# Side-chain changes in a minibinder against a halobacterial DUF7344 protein

The target is a DUF7344 domain-containing protein from the Halobacteriales, an order of salt-loving archaea. The sequence modelled here may represent only one domain of the protein.

Target sequence: MESMILRSRGSRVTDGQTTDARATDSEFSGSESRGEALAGLLSDPHCRYLLAYLRENANPVSVTEAVQYVVAEVTDTTPEDAPEDVQRRVRTWFHHGQLPALDDHGVIEFDPESGTVTLVTDPEGNR

The binding site is mostly helical. One stretch runs from Ala37 to Arg48 and includes the loop residue Asp44. Val74 and Thr75 add a small patch, and a further stretch, from Val86 to Gly97, presents Arg89, Trp93 and His96.

Starting binder sequence: SSEKERRLRRLLADYNRFAFEMSERLKEAKRKGGEGADEEIRKIKKEWYKVSQEFIKKFEEILAQ

This is the structural model for those sequences.
């Protein structure tokens, strides 16, 4: 059943946890929190433009090239005019923040040593 | 350091929550449509970019410490 909303929150609290630990494990723990984190990540225009770039180009893609495209899009410039200081900051933020997060969720595969990214599961994809 | 990593994770989480909220505002502006919708959408996108640059700059500053 897709509408999980119902069962979870109130019941969990009122069920009393004094029963012994026979219950099956916390298979459900963390899934709402993880879903919220992914939704935020996929809402970020920097990530959305990254994913668009990965769809349009052969993977693996260089992070440096992808960031140039992303920065051009968010600054409404051409890639040639994309501000260098913004590119550096976004590259750093991607490397240490957004790309590891996307990798953790299985959306991309990020190789920090080679500085490349591969699309794994397109969350917008009908492919 | 462990403290630096916690600060960076929190900042990233805060930004992504902000990003979700902004995307919901954008969807609502598009849904309402009507006179002035294009200007409202443009204003939302400008605010989003400006705030995102502040988050990214702070991220870089913490990482450099």
């Amino acid at each position: 059943m897709e509408s999980m909303i119902l069962r979870s929150r109130g019941s969990r609290v009122t069920d009393g946890q004094t029963t012994d630990a026979r219950a099956t494990d916390s298979e459900f723990s963390g899934s709402e929190s993880r879903g919220e984190a992914l939704a935020g990540l996929l809402s970020d225009p920097h990530c959305r433009y990254l994913l668009a770039y990965l769809r349009e180009n052969a993977n693996p893609v260089s992070v440096t090239e992808a960031v140039q495209y992303v920065v051009a899009e968010v600054t409404d410039t051409t890639p040639e005019d994309a501000p260098e200081d913004v590119q550096r900051r976004v590259r750093t933020w991607f490397h240490h923040g957004q790309l590891p997060a996307l990798d953790d969720h299985g959306v991309i595969e990020f190789d920090p040593e080679s500085g490349t990214v591969t699309l794994v599961t397109d969350p917008e994809g009908n492919r | 350091s462990s403290e630096k990593e916690r600060r960076l994770r929190r900042l990233l989480a805060d930004y992504n929550r902000f990003a979700f909220e902004m995307s919901e505002r954008l969807k609502e502006a598009k849904r309402k449509g009507g006179e002035g919708a294009d200007e409202e959408i443009r204003k939302i996108k400008k605010e989003w970019y400006k705030v995102s640059q502040e988050f990214i700059k702070k991220f870089e500053e913490i990482l450099a410490q």

The binder has 65 residues and meets the site with two helices. All structures and binding effects described here come from computational prediction, and none from experiment. Each design is built from, and compared with, the best one so far, called the baseline.

## 1. Positions 59, 60 and 63

Phe59→Tyr + Glu60→Gln + Leu63→His is computed to be highly unfavorable. In the baseline, these residues of the second helix lie together: Phe59 rests on the target's Trp93, His96 and Gly97, Glu60 forms a salt bridge with its Arg88, and Leu63 meets its His96. The variant cannot be placed reliably. Removing a charge while making two hydrophobic positions more polar may unsettle this end of the interface.

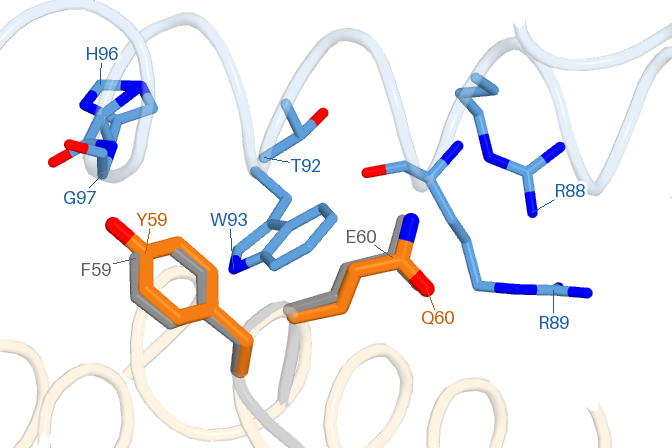
Phe59→Tyr and Glu60→Gln, overlaid on the baseline pose near Arg88, Trp93 and His96, with old side chains gray, new ones orange and target residues blue. Only one of the repeated predictions is pictured each time, with dashes for its possible hydrogen bonds; some don't hold up in repeat predictions, and the text doesn't count them.

## 2. Positions 16, 49 and 59

Asn16→Phe + Tyr49→Val + Phe59→Ile is expected to give a much weaker binder. On the first helix, Phe16 reaches the target's Gly97 and Ala101 but cannot keep asparagine's hydrogen bond to Gln98. The smaller Val49 loses the target's Thr75, and Ile59 retains only Trp93. The binder shifts and loses packing against the target's Asp44, so its new contacts apparently fail to compensate.

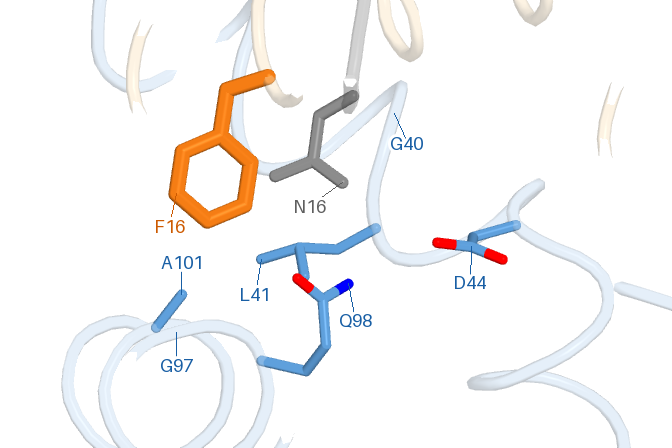
Asn16→Phe beside the target's Gly40, Leu41, Gly97, Gln98 and Ala101.

## 3. Positions 12, 59 and 60

Leu12→Gln + Phe59→Gly + Glu60→Ile underperforms severely in silico. Leu12 and Phe59 originally cover the target's Trp93 and Gly97 from different helices, while Glu60 pairs with its Arg88. No dependable bound arrangement emerges for the variant. Glycine removes the ring and tends to destabilize helices, making it a plausible, though unisolated, cause.

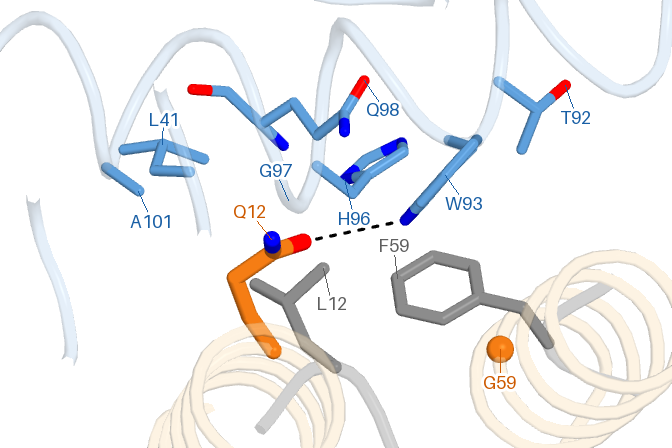
Leu12→Gln and Phe59→Gly around the target's Trp93, His96, Gly97 and Gln98.

## 4. Positions 20, 49 and 53

Phe20→Tyr + Tyr49→Leu + Gln53→Met is far inferior by the score. Phe20 lies against the target's Ala39, whereas Tyr20 only grazes Gly40 and Ser43. Leu49 gives up tyrosine's hold on the target's Val74 and Thr75. Met53 gains packing on the target's Arg89, which seemingly cannot offset the two lost aromatic contacts.

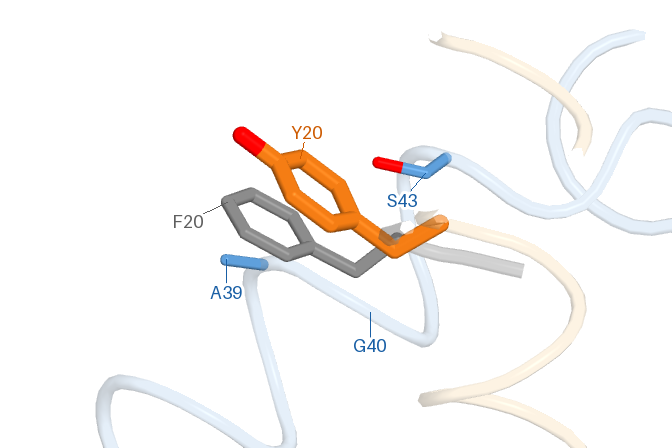
Phe20→Tyr near the target's Ala39, Gly40 and Ser43.

## 5. Positions 12, 20 and 56

Leu12→Gln + Phe20→Leu + Ile56→Met outperforms the baseline in silico. Ile56, on the second helix, contacts the target's Arg89 and Trp93; the longer, flexible methionine also reaches His46 and Val90. The binder moves, and its Gln53 gains a hydrogen bond to Arg89. Gln12 and Leu20 make less contact than their predecessors, so better filling at position 56 is the likeliest explanation, although it is not tested alone. All three changes enter the baseline.

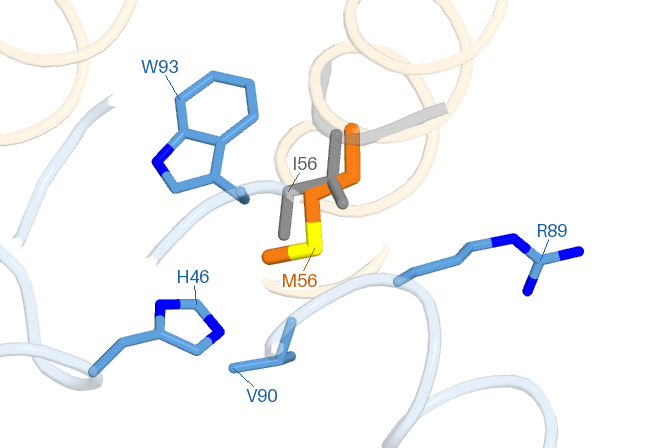
Ile56→Met among the target's His46, Arg89, Val90 and Trp93, with the old binder overlaid on the new pose.

## 6. Positions 21, 31 and 59

With Glu21→Pro + Arg31→Tyr + Phe59→Leu, the binder is expected to be much weaker. Leu59 keeps the target's Trp93 and gains Thr92, but loses His96 and Gly97. Positions 21 and 31 make no lasting target contact before or after. Proline, however, interrupts helical hydrogen bonding, so distortion of the first helix could matter as much as the missing ring.

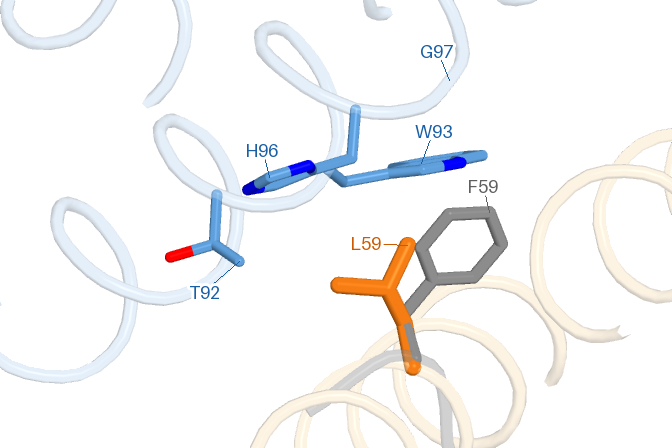
Phe59→Leu beside the target's Thr92, Trp93, His96 and Gly97.

## 7. Positions 23, 24 and 57

Ser23→Asp + Glu24→Gln + Lys57→Glu is computed to be essentially neutral. Where Ser23 only brushes the target's Ser43, Asp23 hydrogen-bonds to it and forms a salt bridge with Arg48. Glu57 turns a like-charge encounter with the target's Arg89 into another salt bridge, and position 24 stays out of contact. The ion pairs may gain little because charged groups are already well solvated by water. The baseline is retained.

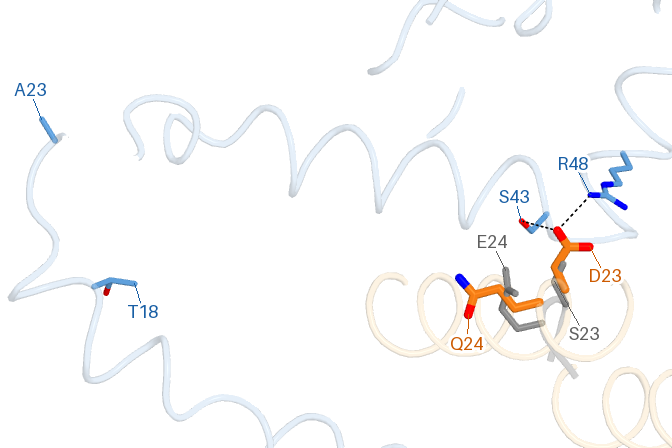
Ser23→Asp and Glu24→Gln, shown with the target's Thr18, Ala23, Ser43 and Arg48.

## 8. Positions 23 and 59

Ser23→His + Phe59→Tyr is superior by the score. His23 both packs against and hydrogen-bonds to the target's Ser43, replacing serine's marginal contact. Tyr59 preserves an aromatic ring against the target's Trp93 and His96, though it loses Gly97, and the binder's Gln53 loses its bond to Arg89 as the pose adjusts. Either change may supply the gain, and both are carried forward. Tyr59 is evidently acceptable here, which suggests that design 1 suffers from its other changes or their combination.

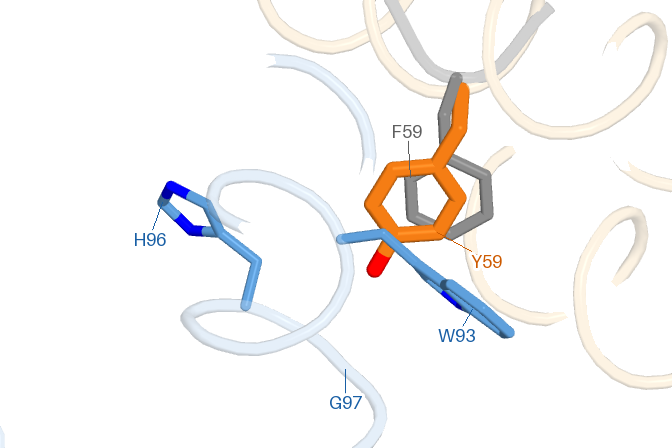
Phe59→Tyr at the target's Trp93, His96 and Gly97, with the old binder overlaid on the new pose.

## 9. Positions 53 and 55

Gln53→Tyr + Phe55→Ser underperforms by a wide margin in silico. Tyr53 improves on glutamine's glancing contact by packing on and hydrogen-bonding to the target's Arg89. Ser55, however, scarcely reaches the target's Trp93, which phenylalanine covers. The binder's Gln12 also loses the hydrogen bond it makes to Trp93 in the baseline. Uncovering this large hydrophobic side chain may outweigh the gain at Arg89.

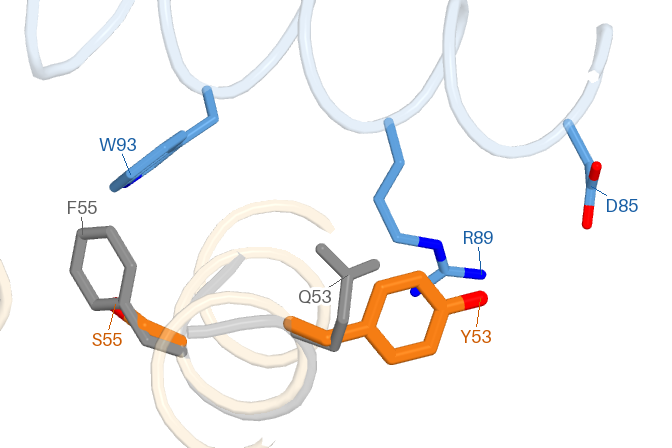
Gln53→Tyr and Phe55→Ser near the target's Asp85, Arg89 and Trp93, with the old binder overlaid on the new pose.

## 10. Positions 54 and 55

Glu54→Asp + Phe55→Arg is computed to be unfavorable. Neither acid at position 54 engages the target. Arginine can stack on tryptophan, but Arg55 makes no sustained contact with the target's Trp93 or any other target residue. The loss of Phe55 packing is again a reasonable explanation, although aspartate also suits helices less well than glutamate.

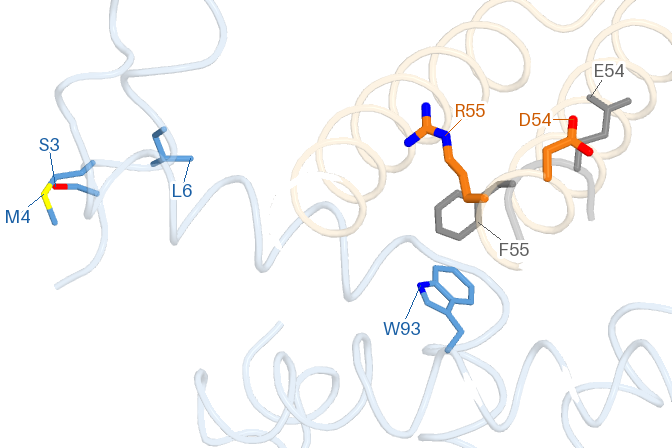
Phe55→Arg and Glu54→Asp, shown with the target's Ser3, Met4, Leu6 and Trp93.

## 11. Positions 19 and 58

Ala19→His + Lys58→Glu is expected to yield a far weaker binder. Ala19, on the first helix, lightly touches the target's Gly40, Ser43 and Asp44; histidine presses against Ser43, Asp44 and Pro45. The binder shifts, its Trp48 leaving Ser43 and its Gln12 losing the bond to Trp93. Since position 58 stays clear of the target, a likely inference is that histidine is too bulky for this close approach.

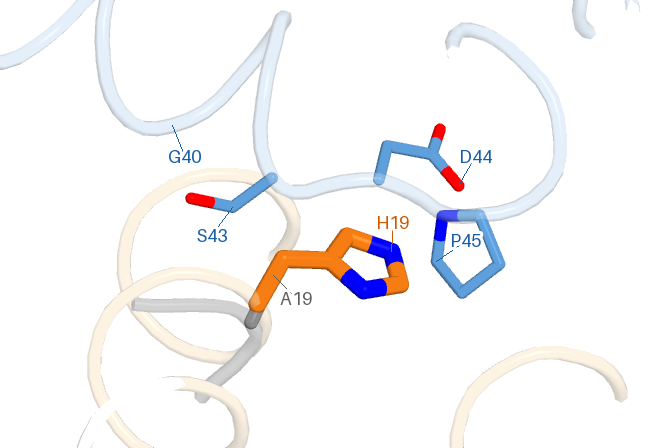
Ala19→His against the target's Gly40, Ser43, Asp44 and Pro45.

## 12. Positions 49, 54 and 55

Tyr49→Leu + Glu54→Gln + Phe55→Ser is inferior by the score. Leu49 retains the target's Val74 but not Thr75, and position 54 remains out of contact. Ser55 abandons the target's Trp93, which also loses its hydrogen bond from the binder's Gln12. Two aromatic side chains disappear together, so their separate costs are unknown.

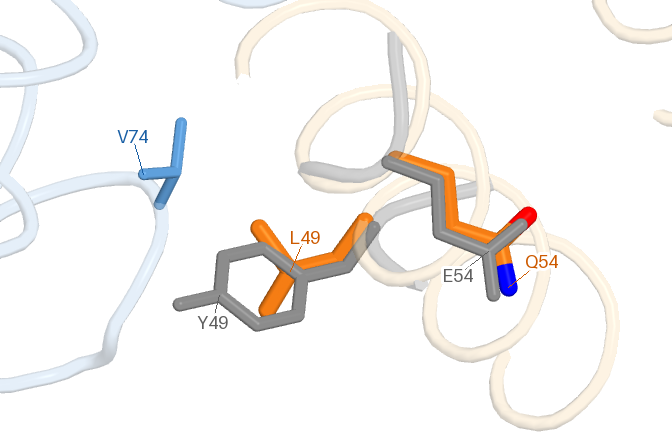
Tyr49→Leu and Glu54→Gln, shown with the target's Val74 and the old binder overlaid on the new pose.

## 13. Positions 18, 54 and 60

Phe18→Met + Glu54→Ile + Glu60→Asn is computed to be favorable. Glu60 forms salt bridges with the target's Arg88 and Arg89; the shorter, neutral asparagine instead hydrogen-bonds to the Arg89 backbone and packs on Thr92. Positions 18 and 54 have no persistent target contacts. In the adjusted pose, the binder's Ala19, Met22 and His23 gain packing on the target's Ser43, Pro45 and Arg48, respectively. The benefit may therefore come from better overall seating, and no single change can claim it. This design becomes the baseline.

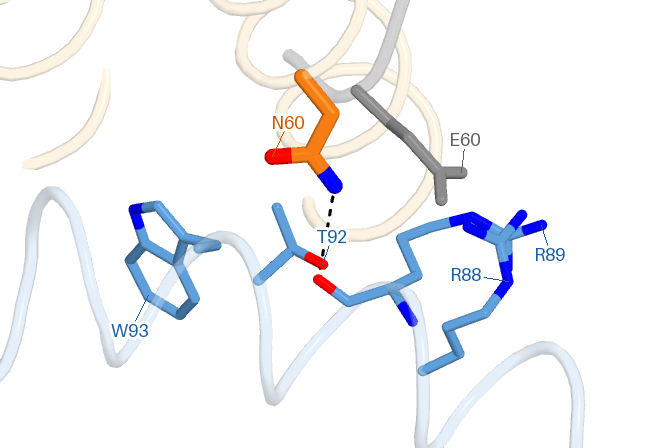
Glu60→Asn beside the target's Arg88, Arg89, Thr92 and Trp93.

## 14. Positions 15, 53 and 60

Tyr15→Phe + Gln53→Trp + Asn60→Glu underperforms the baseline in silico. Phe15 still packs on the target's Asp44 and Trp93 but lacks the hydroxyl that bonds to Asp44. Trp53 exchanges glutamine's hydrogen bond to the target's Arg89, present in this baseline, for packing on Val86 and Arg89. Glu60 restores the salt bridges at the expense of the backbone bond. Losing these directional interactions may loosen the fit.

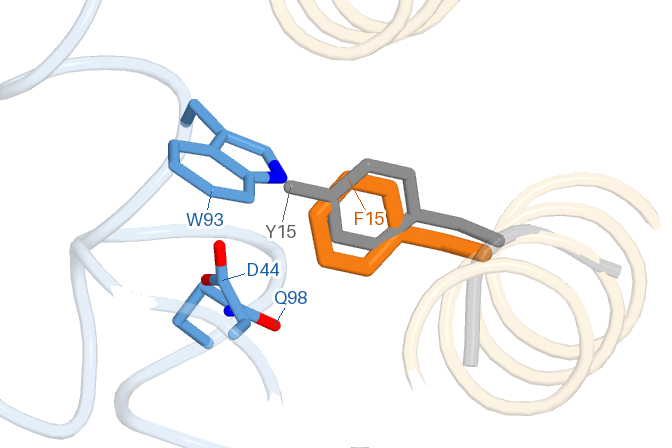
Tyr15→Phe near the target's Asp44, Trp93 and Gln98, with the old binder overlaid on the new pose.

## 15. Positions 49, 53 and 60

Tyr49→Leu + Gln53→Trp + Asn60→Glu is expected to be a weaker binder. Trp53 and Glu60 again replace hydrogen bonds to the target's Arg89 with packing and salt bridges, while Leu49 loses its Thr75. The binder's Trp48 also loses a hydrogen bond to the target's Asp44. Tyr15 is intact here, so the pair of changes shared with design 14 may contribute to both declines.

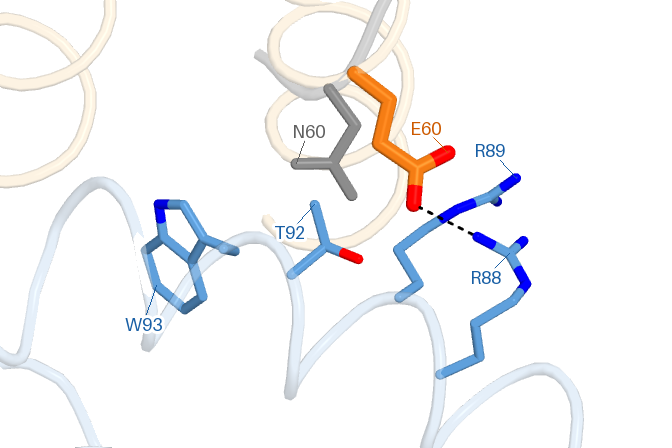
Asn60→Glu among the target's Arg88, Arg89, Thr92 and Trp93.

## 16. Positions 2, 57 and 60

Ser2→Ala + Lys57→Glu + Asn60→Glu is comparable to the baseline by the score and is not adopted. Position 2 does not contact the target. Glu57 pairs with the target's Arg89, and Glu60 pairs with Arg88 while keeping Thr92 but surrendering the backbone bond. The binder's Phe55 and Gln12 disengage from the target's Trp93, so gains and losses may cancel. Glu60 is tolerated in this setting, which casts more suspicion on Trp53 in the two preceding designs.

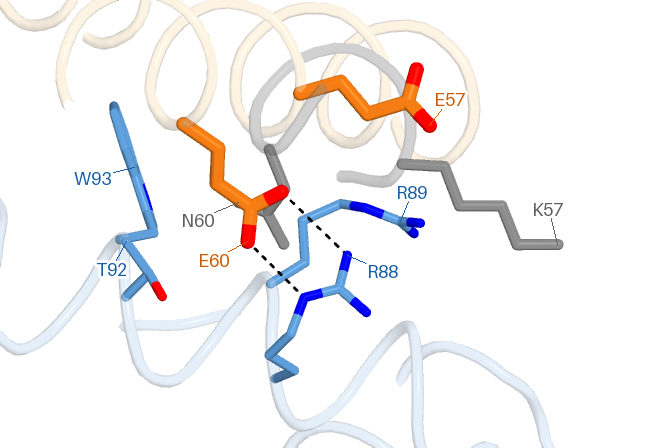
Asn60→Glu and Lys57→Glu near the target's Arg88, Arg89 and Thr92.

## 17. Positions 7, 29 and 57

Arg7→Lys + Ala29→Leu + Lys57→Glu performs about equally with the baseline in silico. The two changes on the first helix lie outside the interface. Glu57 once more replaces repulsion from the target's Arg89 with a salt bridge, without apparent benefit. Both lysine and glutamate pack against that arginine, which may matter more than their charge. The baseline stands.

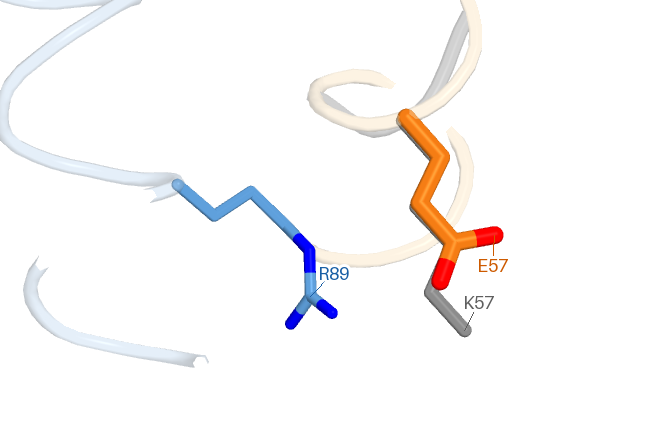
Lys57→Glu beside the target's Arg89, with the old binder overlaid on the new pose.

## 18. Positions 21, 56 and 59

Glu21→Thr + Met56→Gln + Tyr59→Arg is computed to be strongly unfavorable. In the baseline, Glu21 is free of the target, Met56 sits among its His46, Arg89, Val90 and Trp93, and Tyr59 also rests on Trp93. The variant has no convincing bound position. Placing polar and charged groups in this hydrophobic cluster probably undermines the center of the interface.

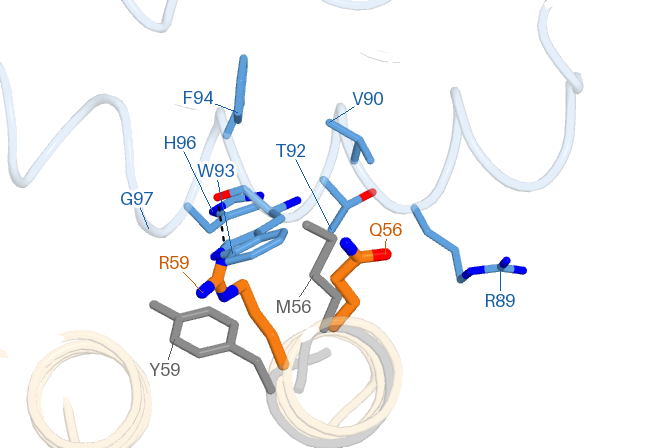
Met56→Gln and Tyr59→Arg around the target's Arg89, Val90, Trp93 and His96.

## The resulting binder

The best binder is design 13, which carries Leu12→Gln + Phe18→Met + Phe20→Leu + Ser23→His + Glu54→Ile + Ile56→Met + Phe59→Tyr + Glu60→Asn. It far outperforms the starting design in silico, and its interface is predicted with confidence.

Final sequence: SSEKERRLRRLQADYNRMALEMHERLKEAKRKGGEGADEEIRKIKKEWYKVSQIFMKKYNEILAQ

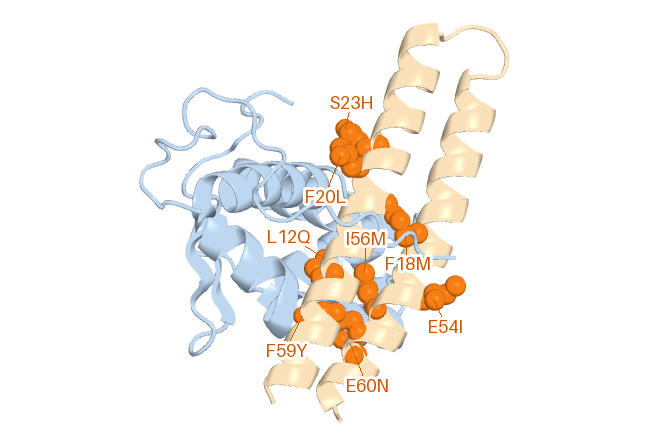
The final complex, with the target pale blue, the binder pale orange and side chains that differ from the start as orange spheres.

## What the target asks of a binder

The predictions chiefly favor enclosing the target's Trp93, using the binder's Tyr15, Phe55, Met56 and Tyr59 for packing and Gln12 for a hydrogen bond. Position 56 appears to suit a long, flexible hydrophobic side chain, and positions 55 and 59 aromatic rings. Nearby, the binder's Leu63 covers the target's His96.

Around the target's Ser43, Asp44 and Pro45, the favored arrangement is a small residue at binder position 19, histidine at 23, and Tyr15 and Trp48 donating hydrogen bonds to Asp44. The binder's Tyr49 spans the target's Val74 and Thr75, and every design that shrinks it fares worse. At the target's Arg89, the neutral hydrogen bonds of Gln53 and Asn60 are computed to serve at least as well as added salt bridges.

Because the changes come in groups, these assignments remain inferences. On that basis, the predictions argue against removing the rings at binder positions 49, 55 and 59, enlarging 19 or 53, making 56 polar, or placing proline or glycine within the helices.